# Binder mutations against a DUF3253 domain-containing protein

The target is the DUF3253 domain-containing protein from Methylovirgula sp. 4M-Z18.

Target sequence: MDDILIAMCADVGAEKTIDPIAAAKAAGEARGGDELAWRSLLTEVRQTAVGLARQGKLVIYRKGKPADPDDFRGVYRIGLPRSE

Starting minibinder: MSAKERAINDIVRRVAELQRRHPSVDVDDLLLVALYYGAQFREAVRAGSPDQARIARFLLSYLRQVFPRLSPAQQRELRDIIRRAEDLLRRAEQ

Predicted complex (target, then binder):
């Protein structure tokens, strides 16, 4: 899961973010699952994104702004750290 | 706006309200899924595509999958949302 999130974020570049559902779909496909396998992977995507954000490798974004990976709620996106 | 589009918009709105009243990780993920399938369902309805039934079925399946993981308070609210999704599927299959 880590490699999938990092690669997808790198592919869209630092100025963009990815949808957690897109990440879950990519993981489901990579694991040989059907088009619905992603539905069970959404929790793993969230946990992986939180872990990578704690390590400073990725950032959780809400409404276009970085969010605290230990204290966020609602709809989120995942992306690369940005220079200020 | 069609009756099906109004119905899916109502479902999404009710999931968002559930998330605000009784937040949890499972309901946050439910809102992500409802927004995703909601957008796809509206597009399928506008295009007259038979995919609308498949999309409604996927949403309903996800709601039922999440239901047992929720608190009693969340379940009470989700029951109405599930009933509305069942009605939407019936419309989409016709």
């Amino acid at each position: 899961m880590d490699d999938i999130l990092i690669a997808m974020c790198a592919d869209v570049g630092a100025e963009k973010t990815i949808d957690p559902i897109a990440a879950a779909k990519a993981a489901g496909e990579a694991r040989g699952g059907d088009e619905l396998a992603w539905r069970s992977l959404l929790t793993e995507v969230r946990q992986t994104a939180v872990g990578l954000a704690r390590q400073g490798k990725l950032v959780i974004y809400r409404k276009g702004k970085p969010a605290d990976p230990d204290d966020f709620r609602g709809v989120y996106r995942i992306g690369l750290p940005r220079s200020e | 706006m069609s009756a099906k589009e109004r119905a899916i918009n109502d479902i999404v709105r009710r999931v968002a309200e559930l998330q605000r009243r009784h937040p949890s990780v499972d309901v946050d993920d439910l809102l992500l899924v409802a927004l995703y399938y909601g957008a796809q369902f509206r597009e399928a309805v506008r295009a007259g595509s038979p995919d609308q039934a498949r999309i409604a079925r996927f949403l309903l399946s996800y709601l039922r999958q999440v239901f047992p993981r929720l608190s009693p308070a969340q379940q009470r609210e989700l029951r109405d949302i599930i009933r509305r999704a069942e009605d939407l599927l019936r419309r989409a299959e016709q």

All structures and binding outcomes described here are computed, and none has been measured in an experiment.

## Step 1: Q65R

Binder Q65, in helix 3, only grazes target R39. Replacing it with arginine is expected to hurt, so the starting design remains the reference, the design against which each mutation is judged. The variant has no reliable modelled pose, but repulsion between neighboring arginines is a plausible cause.

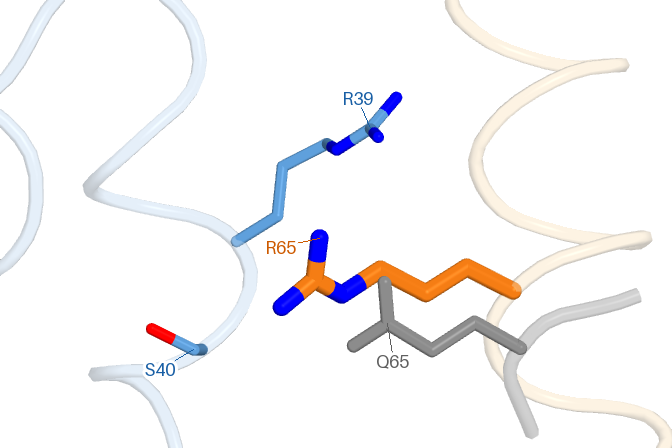
Q65R beside target R39 and S40, with the old side chain in gray, the new one in orange and target residues in blue. Throughout, dashed lines are the polar contacts of just the one model drawn; the description keeps to bonds found in a majority of the models.

## Step 2: D29G

Binder D29, in helix 2, rests against target L42 and forms a salt bridge with target R46. Predicted affinity is lower with glycine, and the mutation is dropped. The new contacts are uncertain. Glycine leaves no side chain to meet L42, and its flexibility may also weaken the helix.

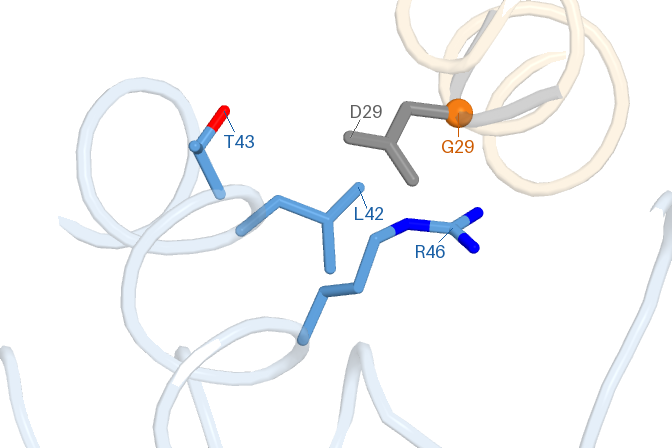
D29G laid onto the reference pose, with target L42, T43 and R46.

## Step 3: L32F

Binder L32, in helix 2, lies against V75 and Y76 in a target loop. Phenylalanine here is expected to hurt, so leucine stays. The variant cannot be placed with confidence. A rigid ring may be harder than leucine for this version of the interface to accommodate.

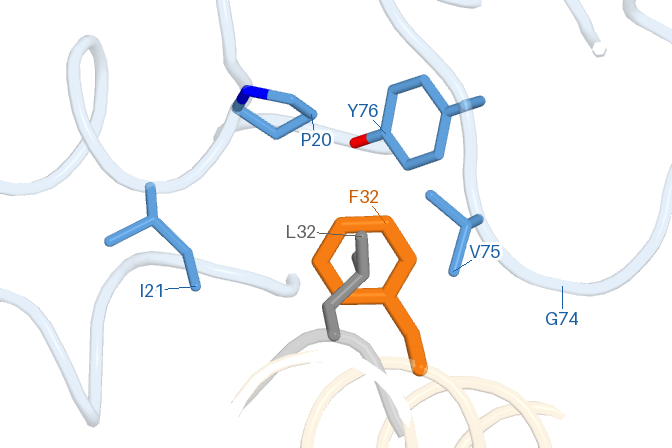
L32F among target P20, I21, G74, V75 and Y76.

## Step 4: L32W

Tryptophan replaces the same binder leucine, next to target V75 and Y76. Predicted affinity is lower, and the reference stands. No dependable pose emerges, though the double ring may simply be too bulky for the site.

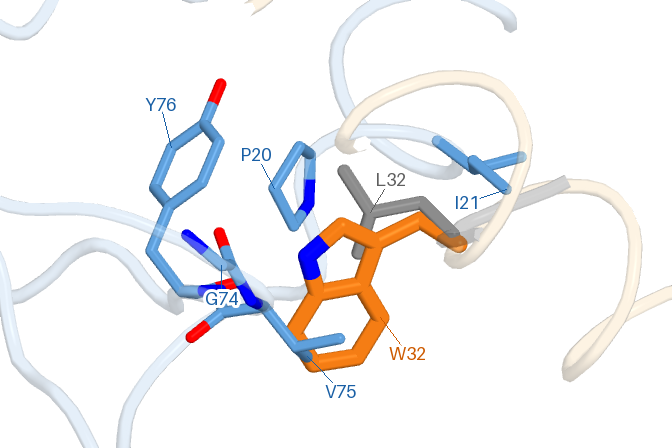
L32W laid onto the reference pose, with target P20, I21, G74, V75 and Y76.

## Step 5: Y37D

Binder Y37, in helix 2, sets its ring against target W38. The change to aspartate is expected to hurt and is not kept. Although the resulting geometry is unclear, a short, charged side chain probably cannot cover tryptophan as an aromatic ring does.

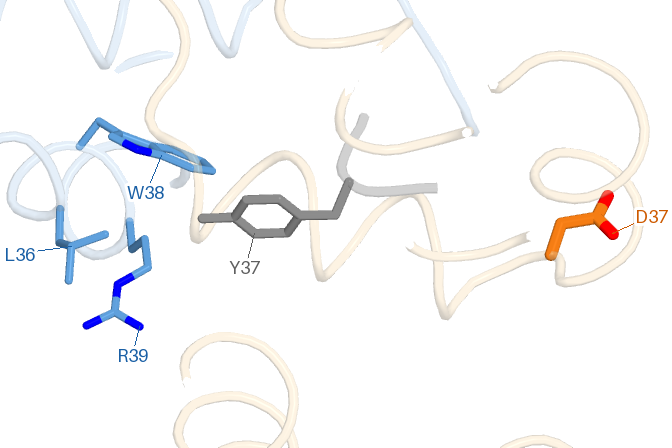
Y37D laid onto the reference pose, with target L36, W38 and R39.

## Step 6: L32V

This mutation shortens binder L32, the partner of target V75 and Y76, to valine. Leucine is retained because predicted affinity is lower. The variant's placement is uncertain, but valine may fall short of the target loop, and its branching near the backbone suits a helix less well.

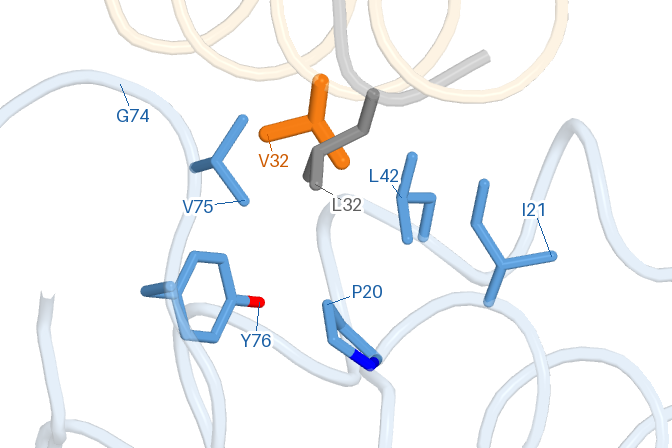
L32V among target P20, I21, L42, G74, V75 and Y76.

## Step 7: Y37Q

Glutamine, polar but neutral, replaces binder Y37 against target W38. This is expected to hurt, and tyrosine stays. There is no trustworthy pose to inspect. Since both glutamine and aspartate fare worse, loss of the ring is a likelier explanation than charge alone.

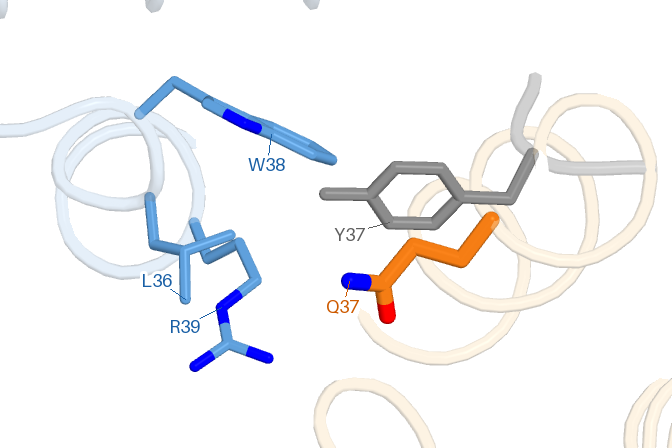
Y37Q beside target L36, W38 and R39.

## Step 8: Q65K

Binder Q65, in marginal contact with target R39, becomes lysine. Predicted affinity is lower, leaving the reference unchanged. The modelled complex is unreliable, but the agreement with Q65R suggests that positive charge is unwelcome this close to R39.

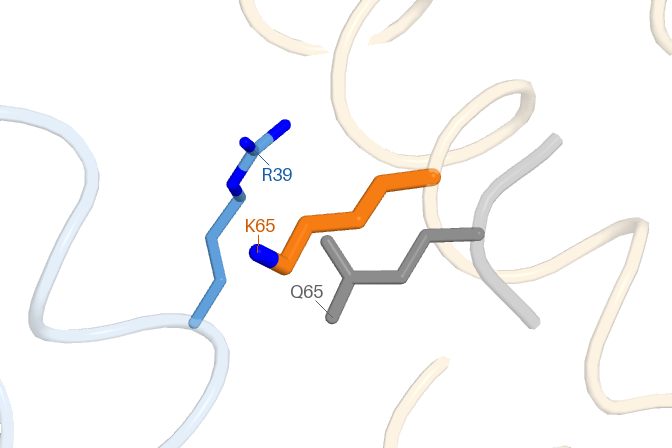
Q65K beside target R39.

## Step 9: Y36I

Binder Y36, in helix 2, lies across target I21 and K25 and hydrogen-bonds to K25. Isoleucine is expected to hurt and is set aside. Its contacts cannot be assigned with confidence. It is hydrophobic, but it lacks tyrosine's reach and hydroxyl group, and either loss could matter.

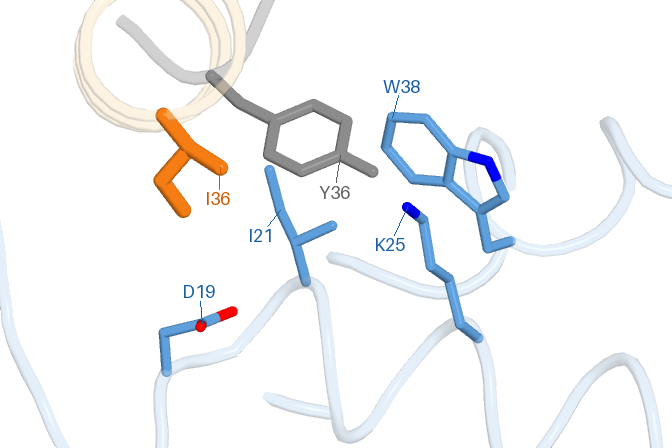
Y36I with target D19, I21, K25 and W38.

## Step 10: D28E

Binder D28, in helix 2, sits against target G74 and hydrogen-bonds to its backbone. With glutamate, predicted affinity is lower, so aspartate remains. The variant has no well-defined binding position. Because the charge is unchanged, the extra methylene is the likely problem, perhaps pushing the carboxylate past its backbone partner.

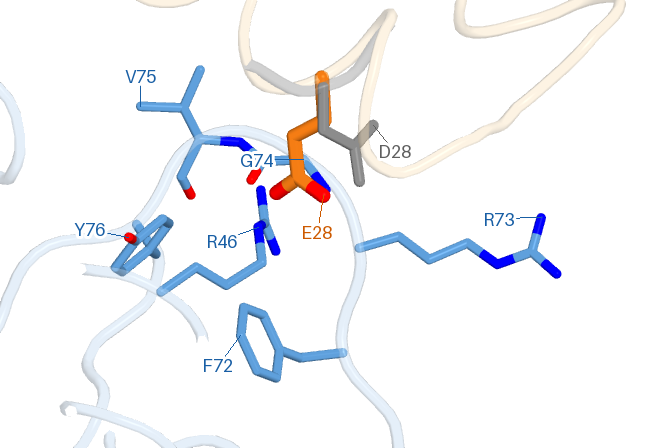
D28E laid onto the reference pose, with target R46 and the loop from F72 to Y76.

## Step 11: V33F

Binder V33, in helix 2, touches target W38. Enlarging it to phenylalanine is expected to hurt, and valine is kept. Crowding against W38 is a reasonable guess, though the pose is too uncertain to confirm it.

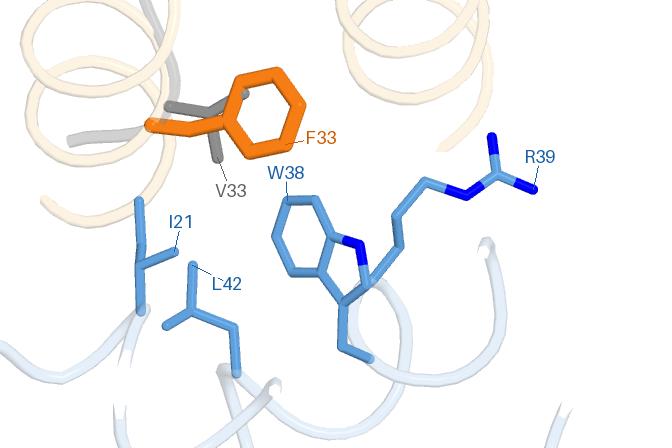
V33F among target I21, W38, R39 and L42.

## Step 12: F58E

Binder F58, in helix 3, makes a hydrophobic contact with target L36. Glutamate in its place is expected to help greatly, and the variant becomes the reference.

E58 still lies against L36, and its backbone now hydrogen-bonds to target R39. Binder Y37 also gains a hydrogen bond to R39. Removing the ring may let the binder settle more closely around this arginine, while glutamate's methylenes preserve the leucine contact. The negative charge may also suit R39, although no salt bridge is modelled between them.

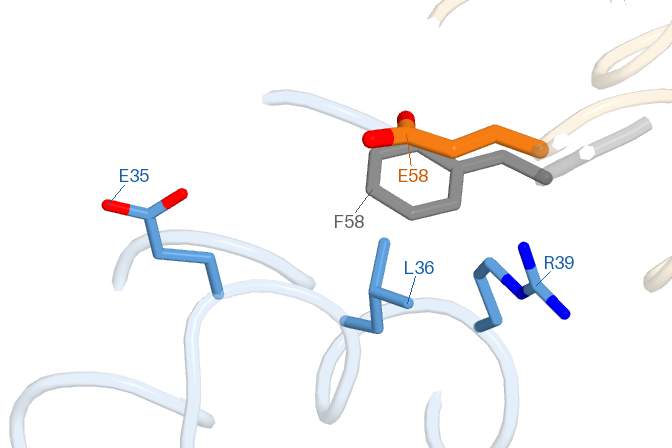
F58E beside target E35, L36 and R39.

## Step 13: D29N

With E58 in place, binder D29 becomes asparagine, similar in size but neutral. The aspartate touches target L42 and forms a salt bridge with target R46. Predicted affinity is much higher, and the reference now carries both F58E and D29N.

N29 keeps the L42 contact and hydrogen-bonds to target T43, while binder D28 takes over the salt bridge with R46. Binder Q19 comes against target G74, and binder Q65 loses a hydrogen bond that it makes to target R39 in the previous reference. The likely benefit is a better division of roles, with the acid at 28 serving R46 and the amide at 29 serving T43. Glycine also removes the charge at 29, but offers no such side-chain contacts.

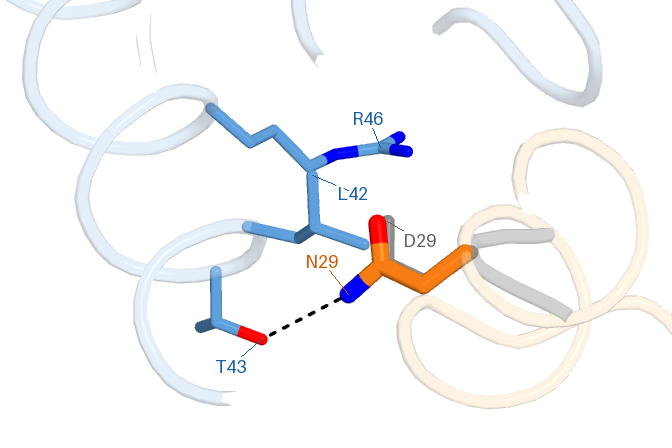
D29N beside target L42, T43 and R46.

## Step 14: L32F

In the current reference, binder L32 touches target P20 as well as V75 and Y76. Phenylalanine now leaves predicted affinity about the same, and the mutation is not carried forward.

F32 keeps those partners and adds target I21, but binder Y37 loses its contact with target W38, so gain and loss may cancel. The contrast with step 3 shows that a mutation's predicted effect can depend on the rest of the binder.

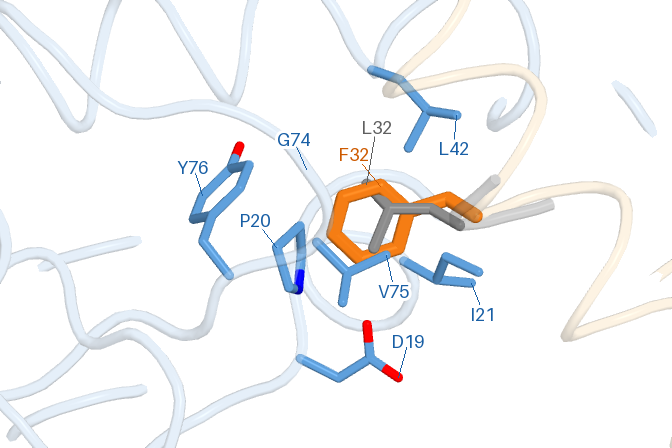
L32F among target P20, I21, V75, Y76 and their neighbors.

## Step 15: S61E

Binder S61, in helix 3, hydrogen-bonds to target R39. Glutamate is expected to make little difference, so serine stays. E61 loses the hydrogen bond and only brushes R39. General attraction between the opposite charges may compensate, but placing an acid near an arginine does not guarantee a salt bridge.

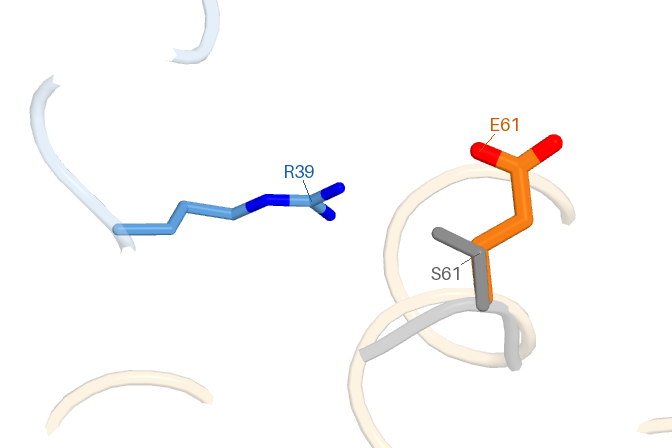
S61E beside target R39.

## Step 16: P23G

Binder P23, in a loop, rests against target R73. Predicted affinity is essentially unchanged with glycine, and the reference keeps proline. G23 hydrogen-bonds to R73 through its own backbone, which may offset the loss of proline's packing and rigidity.

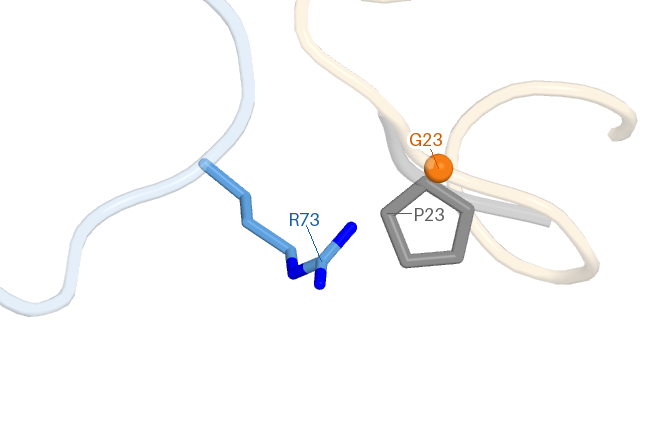
P23G beside target R73.

## The final design: F58E and D29N

The best design differs from the start by F58E and D29N. Its predicted affinity is much higher, and its interface is modelled with confidence.

Final sequence: MSAKERAINDIVRRVAELQRRHPSVDVDNLLLVALYYGAQFREAVRAGSPDQARIARELLSYLRQVFPRLSPAQQRELRDIIRRAEDLLRRAEQ

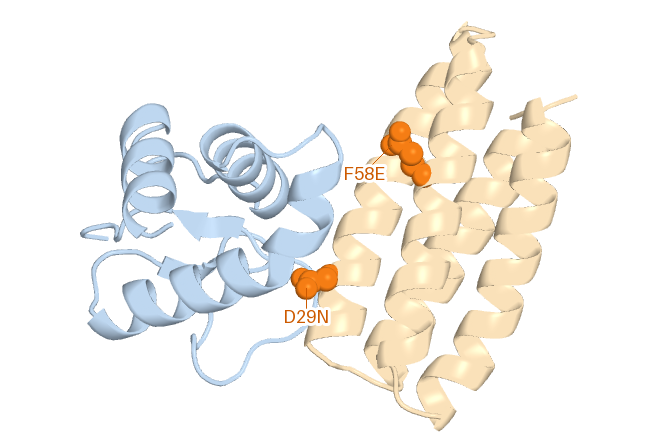
The whole final complex, with the target in pale blue, the binder in pale orange and the mutated side chains E58 and N29 as orange spheres.

## What this target wants from a binder

The predictions favor a hydrophobic face on binder helix 2 with well-matched side chains. Binder L31 meets target V75, and binder L32 meets target P20, V75 and Y76. Valine and tryptophan at 32 are disfavored in the starting design, and phenylalanine is at best neutral. Around target W38, the preference is for a small residue at binder 33 and tyrosines at 36 and 37, which also hydrogen-bond to target K25 and R39, respectively.

Earlier in that helix, the favored pairing is a short acid at binder 28, for target R46 and the G74 backbone, and a neutral amide at 29, for target L42 and T43. Binder Q19, P23 and V25 add contacts with target G74, R73 and R46, respectively, and position 23 also tolerates glycine.

Target R39 is the focus of binder Y37, E58, S61 and Y62. The predictions strongly prefer glutamate to phenylalanine at 58 and accept either serine or glutamate at 61.

They argue against positive charge at binder 65, a longer acid at 28, glycine at 29, a bulky ring at 33 and removal of the rings at 36 or 37. These cautions all come from the starting design and from variants with uncertain poses, so the reasons behind them are tentative, and they may weigh differently once E58 and N29 are present.